# Tuning a nanobody against a SpoIIAA-like protein

The starting design is a 121-residue nanobody that has no dependable modelled position on its target, a SpoIIAA-like protein from Flavobacteriaceae. Every structure and every effect on binding described here comes from computation, not from experiment.

Target sequence: MQEQLDFCELDFYENYVICRINEGEEIDAKKNNLQTDAIIKHFKGKPFVYITHRVNSYSVDPKIYYDSSEIESLVGFAVVGNTYLAVSNAEIEKLFLKKPFEIFTELDEAVDWAHTILKSK

Starting nanobody: QVQLQESGGGLVQAGGSLRLSCAASGRTSSIYDMGWYRQAPGKERELVATIKPSGRPVYADSVRGRFTIARDNAKNTVYLQMNSLNPEDTAVYYCNAIAEKGDTDEVAKYWGQGTQVTVSS

Here is the predicted structure of the unmutated complex.
Amino acid sequence: MQEQLDFCELDFYENYVICRINEGEEIDAKKNNLQTDAIIKHFKGKPFVYITHRVNSYSVDPKIYYDSSEIESLVGFAVVGNTYLAVSNAEIEKLFLKKPFEIFTELDEAVDWAHTILKSK
Amino acid sequence: QVQLQESGGGLVQAGGSLRLSCAASGRTSSIYDMGWYRQAPGKERELVATIKPSGRPVYADSVRGRFTIARDNAKNTVYLQMNSLNPEDTAVYYCNAIAEKGDTDEVAKYWGQGTQVTVSS
């Protein structure tokens, strides 16, 4: 199931979501809250893994990850990207999230990881 | 295309110091960032420190002020000086590099085999 926000596309699966942020976006607390609210509503409080597929260039205020760390139903966070900026920025962002956080260069690796995380709860 | 070899791990008493080294070989001209991750038993792998080609470092909060990362671009080697070690620093330490994947603008993460650091009290 797919949901479109002004700044991103959300592609929902049974217990994980793939997000694609639009080109040139600046992700701040307001946009993060809008995205998070839509995701939590979709999963109805059940555990989920969030996968951001960085096909576009955008910026993230890493302080938003403090808020994301408080989401009990968020059990894993994956970044998928194969550009230097996507990978290098994600390594720094990892320092801010107090949840399992992994960086992949292929989407199917992240999906496999999500299944592993969700089995261990 | 890039191979990483760690050395310098071992057993040390709390309050002691160790210096890790990681030498890169292969297509070393394609390397951007180098760094160190660690993984303790039963825990997620976490970033310890990363250093850009310019020499600019970034540290995890848990090691700031105790660990120093440095790189020698001529030798394609990254070092981690670890001071004031405590038992919570016990982990396998992995060297990491972000480097070009083939002849494209794409990148991949490259990993060493890991070196054990054990801090006894």

Each mutant is built from, and compared with, the best design so far, called the reference. All mutations are in the nanobody, whose variable loops are CDR1, CDR2 and CDR3. Numbering runs sequentially along each chain, not by an antibody scheme.

## 1. Lys52→Leu

Problem: What happens when Lys52→Leu puts a hydrophobic side chain in place of a charged one in CDR2?

Solution: The mutant is a better predicted binder and becomes the reference. The nanobody now settles into a defined position, although Leu52 only grazes the target's Tyr84. The benefit may come more from removing a charge that is costly to bury than from new packing.

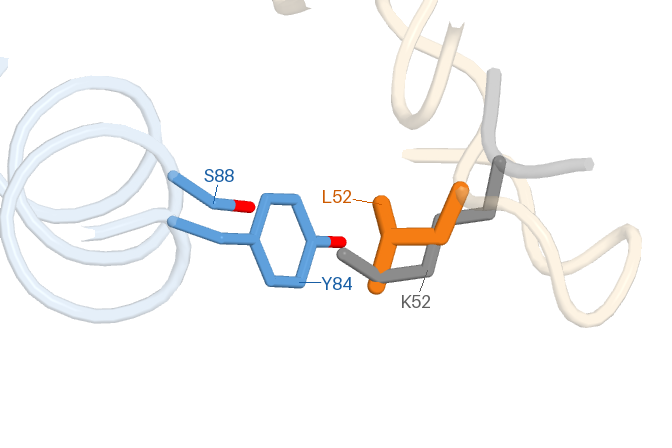
Lys52→Leu near target Tyr84 and Ser88, with the old side chain gray, the new one orange and target residues blue. The close-ups each come from a single predicted structure, whose polar contacts are dashed; some don't hold up in repeat predictions, and the text doesn't count them.

## 2. Pro53→Phe and Val107→Leu

Problem: How do larger hydrophobic residues fare, with Pro53→Phe in CDR2 and Val107→Leu in CDR3?

Solution: The pair is predicted to weaken binding greatly. In the reference, Pro53 rests against target Tyr84, while Val107 nestles against target Thr83, Tyr84 and Val87 and hydrogen-bonds to Asn82, backbone to backbone. The mutant has no reliable placement, perhaps because one or both sites lack room.

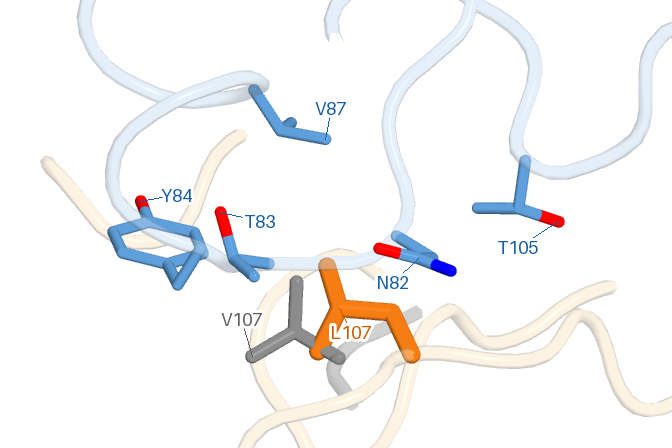
Val107→Leu among target Asn82, Thr83, Tyr84, Val87 and Thr105.

## 3. Tyr32→Lys and Ala108→Glu

Problem: What comes of adding charges through Tyr32→Lys in CDR1 and Ala108→Glu in CDR3?

Solution: This is a better predicted binder, and both mutations carry forward. Lys32 lies against target Tyr84 as the tyrosine did, and position 108 makes no lasting contact before or after. Elsewhere, the backbones of binder Asp105 and target Tyr84 gain a hydrogen bond. CDR3 may sit more favorably, but neither mutation can be credited alone.

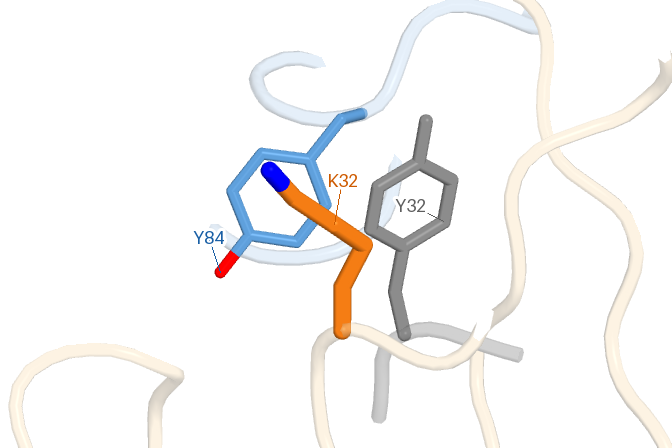
Tyr32→Lys beside target Tyr84.

## 4. Leu52→Phe and Tyr59→Ala

Problem: What if CDR2 gains a ring through Leu52→Phe and loses another through Tyr59→Ala?

Solution: The result is a poorer predicted binder, so the reference stays. Leu52 skims target Tyr84, Ser88 and Ile92, whereas Phe52 presses on Ile92. Position 59 just brushes target Leu95 either way. Binder Ile98 shifts from target Ser88 to Val87, and binder Pro53 and Asp105 lose their packing and hydrogen bond, respectively, with Tyr84. Those losses may outweigh the gains.

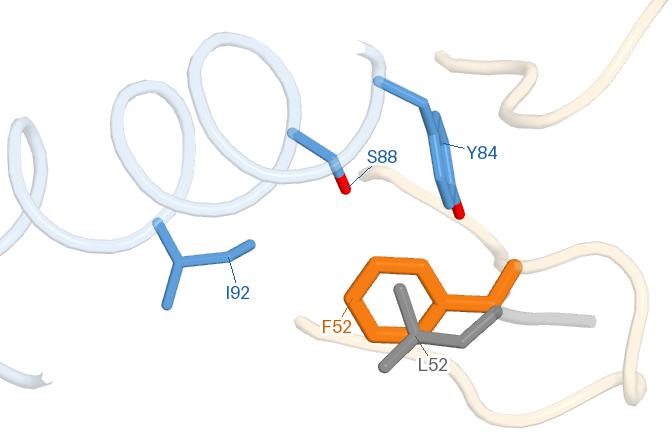
Leu52→Phe with target Tyr84, Ser88 and Ile92.

## 5. Ile98→Thr and Asp105→Ser

Problem: How does CDR3 respond to the small hydroxyl side chains of Ile98→Thr and Asp105→Ser?

Solution: Binding is predicted to weaken sharply, and the mutant is dropped. It finds no convincing position, whereas the reference sets Ile98 against target Tyr84 and Ser88 and bonds the Asp105 backbone to Tyr84. Serine could make that bond too, so lost hydrophobic bulk at 98 is a plausible, unproven cause.

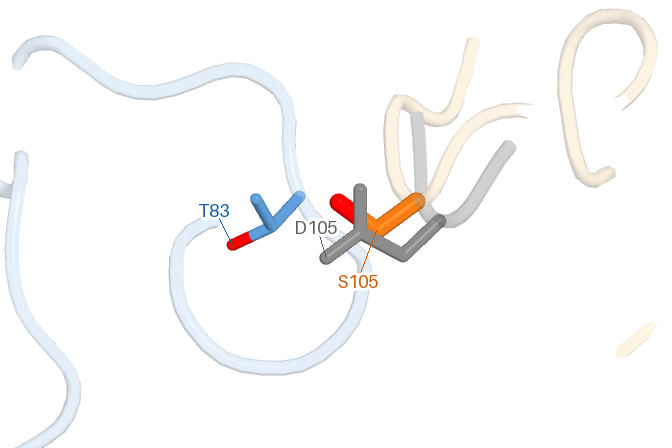
Asp105→Ser near target Thr83, overlaid on the reference pose.

## 6. Lys32→Met and Pro53→Gln

Problem: What do the flexible, neutral side chains of Lys32→Met and Pro53→Gln bring?

Solution: They make a poorer predicted binder and are not kept. Both positions still lean on target Tyr84, and Gln53 adds a backbone hydrogen bond to it. Binder Leu52 and Ile98 gain packing with target Ile92 and Val87, respectively, while binder Asp105 loses its bond to Tyr84. These mostly added contacts do not explain the decline.

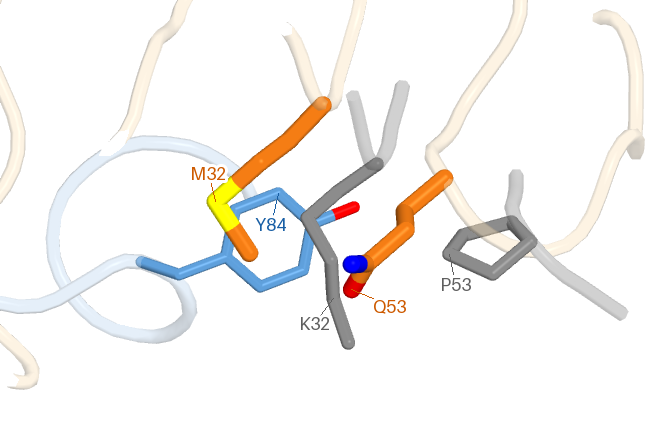
Pro53→Gln and Lys32→Met around target Tyr84.

## 7. Val58→Thr and Val107→Asp

Problem: What is the effect of turning valines polar, with Val58→Thr in CDR2 and Val107→Asp in CDR3?

Solution: The mutant is a far poorer predicted binder. In the reference, Val58 meets target Ile92, and Val107 covers target Thr83, Tyr84 and Val87. No clear binding mode survives the swaps. Burying aspartate's charge on that largely nonpolar patch is probably costly, though the threonine may contribute.

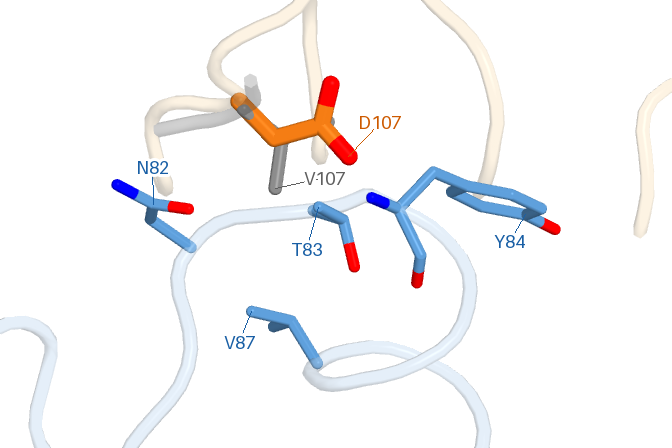
Val107→Asp on the reference pose, with target Asn82, Thr83, Tyr84 and Val87.

## 8. Asp33→Thr and Pro53→Leu

Problem: Where does Asp33→Thr in CDR1 lead when combined with Pro53→Leu?

Solution: Together they are predicted to weaken binding severely, and the nanobody's placement becomes uncertain. The reference's Asp33 hydrogen-bonds to target Tyr84 and Ser88, and both it and Pro53 sit against Tyr84. A carboxylate is a good partner for hydroxyl groups, and threonine may be unable to replace it. Leucine may also crowd the tyrosine.

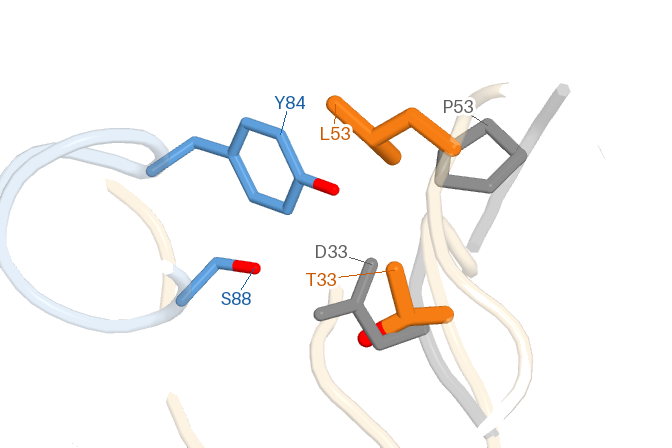
Pro53→Leu and Asp33→Thr on the reference pose, beside target Tyr84 and Ser88.

## 9. Glu106→Arg

Problem: Does reversing a CDR3 charge with Glu106→Arg make a difference?

Solution: This mutation is predicted to weaken binding, so glutamate stays. Either side chain lies against target Asn82, and arginine adds a salt bridge to the target's own Glu106. The contacts do not account for the result, though exposed salt bridges often contribute little because water competes for both charges.

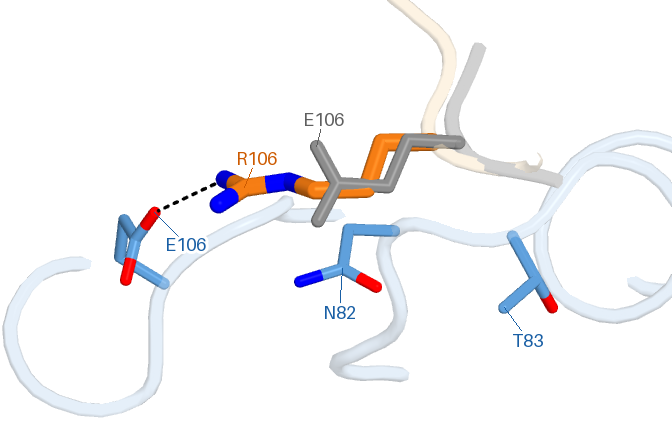
Binder Glu106→Arg with target Asn82, Thr83 and Glu106.

## 10. Asp33→Tyr and Glu106→Lys

Problem: What follows when acidic residues are replaced through Asp33→Tyr and Glu106→Lys?

Solution: A much poorer predicted binder emerges, with no trustworthy pose. The reference uses Asp33 to hydrogen-bond with target Tyr84 and Ser88, and its Glu106 to contact target Asn82. A bulky tyrosine may not fit the aspartate's niche, and the arginine mutant suggests that positive charge at 106 could add to the damage.

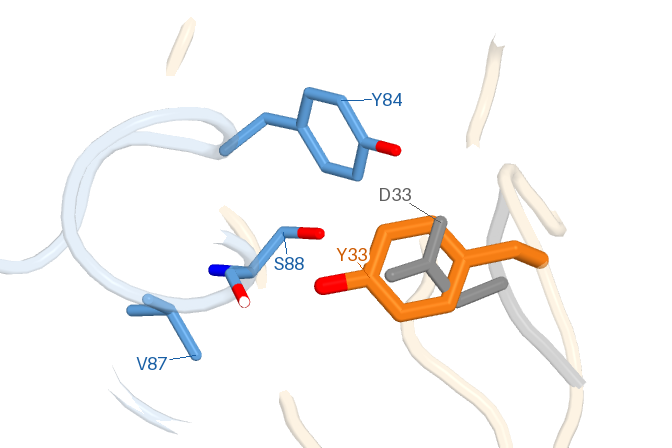
Asp33→Tyr on the reference pose, near target Tyr84, Val87 and Ser88.

## 11. Lys32→Met and Asp105→Leu

Problem: How does trading charge for hydrophobicity play out in Lys32→Met and Asp105→Leu?

Solution: The trade is predicted to weaken binding greatly. Lys32 and the Asp105 backbone both engage target Tyr84 in the reference, but the mutant cannot be placed with confidence. Both mutants lacking Asp105 share this fate, hinting that its side chain helps shape CDR3, though each carries another mutation.

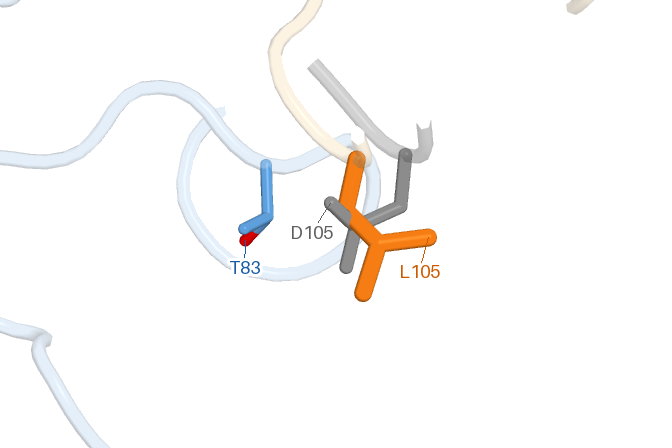
Asp105→Leu near target Thr83, overlaid on the reference pose.

## 12. Pro53→Ala and Lys109→Leu

Problem: What results from pairing Pro53→Ala in CDR2 with Lys109→Leu in CDR3?

Solution: The pair is predicted to strengthen binding, giving a new reference. Ala53 keeps proline's contact with target Tyr84 and adds a backbone hydrogen bond to it. Leu109 gives up lysine's salt bridge to target Glu91 but retains Val87 and reaches Ile103, hydrophobic neighbors that suit it.

The framework joins in, with binder Tyr37 meeting target Lys94 and binder Arg45 forming a salt bridge to target Glu102. The gains appear to outweigh the costs: binder Val58 leaves target Ile92, binder Asp105 loses its backbone bond, and binder Asp33 nears the like charge of Glu91.

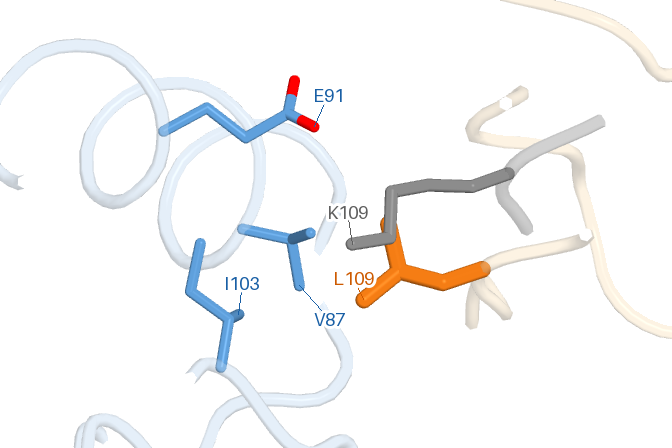
Lys109→Leu with target Val87, Glu91 and Ile103.

## 13. Asp33→Lys and Glu108→Tyr

Problem: What happens with a charge reversal, Asp33→Lys, alongside a new ring, Glu108→Tyr?

Solution: This mutant is a far poorer predicted binder and has no settled position. Lysine might have relieved repulsion from target Glu91, but it cannot accept hydrogen bonds from target Tyr84 and Ser88 as aspartate can. Binder Glu108 only grazes target Thr105, making position 33 the likelier cause.

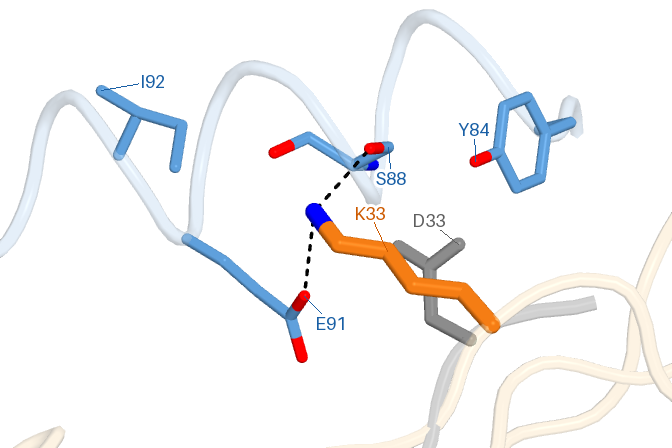
Asp33→Lys among target Tyr84, Ser88, Glu91 and Ile92.

## 14. Glu106→Asn and Leu109→Lys

Problem: How does the design fare if Glu106→Asn removes a charge while Leu109→Lys restores one?

Solution: Binding is predicted to weaken, so the reference stands. Asn106 keeps glutamate's contact with target Asn82. Lys109 stays on target Val87 and regains the Glu91 salt bridge but loses Ile103. Binder Val58 returns to target Ile92 and binder Asp33 no longer crowds Glu91, yet the framework contacts with target Lys94 and Glu102 vanish. This reversal suggests that leucine supports those contacts, although the mutation at 106 prevents a clean test.

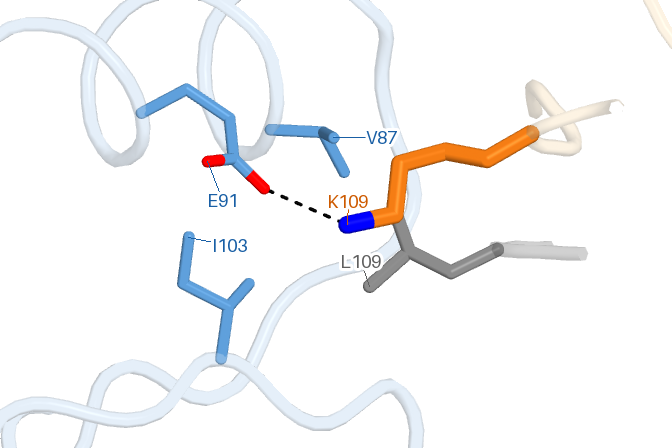
Leu109→Lys with target Val87, Glu91 and Ile103.

## 15. Lys32→Arg and Thr50→Gly

Problem: What do Lys32→Arg, which keeps a CDR1 charge, and Thr50→Gly, which removes a CDR2 side chain, do together?

Solution: They are predicted to weaken binding sharply, leaving no well-defined complex. In the reference, Lys32 rests on target Tyr84 and Thr50 scarcely reaches target Glu91. Such modest contacts explain little, though glycine might loosen CDR2 or arginine might fit poorly.

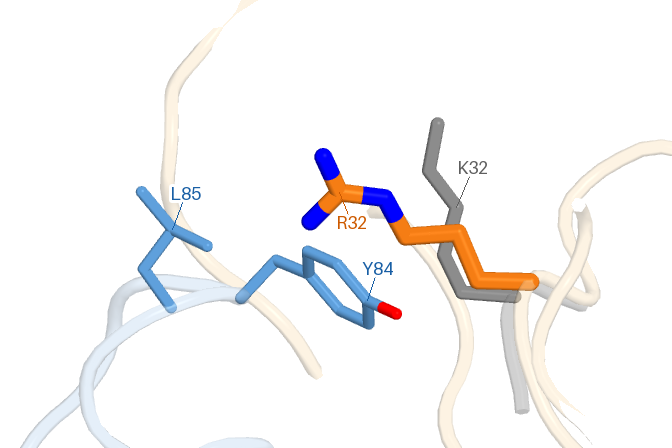
Lys32→Arg on the reference pose, beside target Tyr84 and Leu85.

## What the target wants

The best design is mutant 12, carrying Tyr32→Lys, Lys52→Leu, Pro53→Ala, Ala108→Glu and Lys109→Leu. It is a far better predicted binder than the start, with an interface modelled at moderate confidence.

Final nanobody: QVQLQESGGGLVQAGGSLRLSCAASGRTSSIKDMGWYRQAPGKERELVATILASGRPVYADSVRGRFTIARDNAKNTVYLQMNSLNPEDTAVYYCNAIAEKGDTDEVELYWGQGTQVTVSS

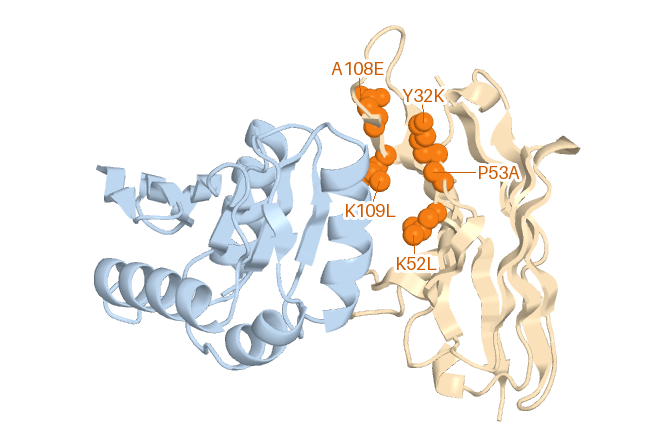
The final complex, with the target pale blue, the binder pale orange and side chains that differ from the start as orange spheres.

The predictions favor a binder that wraps the target's helical face from Tyr84 to Leu95. Binder Asp33 supplies a short hydrogen-bond acceptor for target Tyr84 and Ser88, with Lys32 and a small Ala53 flanking the tyrosine and an uncharged Leu52 nearby. In CDR3, aliphatic Ile98, Val107 and Leu109 gather around target Val87, while Glu106 and the Val107 backbone hold target Asn82. Binder Tyr37 and Asn96 hydrogen-bond to target Glu91, and framework Arg45 and Leu47 meet target Glu102 and Leu95, though no mutant tests these positions.

The predictions disfavor replacing binder Asp33 or Asp105, adding bulk at 53 or 107, making 98 or 107 polar, and placing positive charge at 106. Most of these warnings rest on paired mutations. Overall, the modelled interface favors snug hydrophobic packing and well-placed hydrogen bonds over extra salt bridges from CDR3.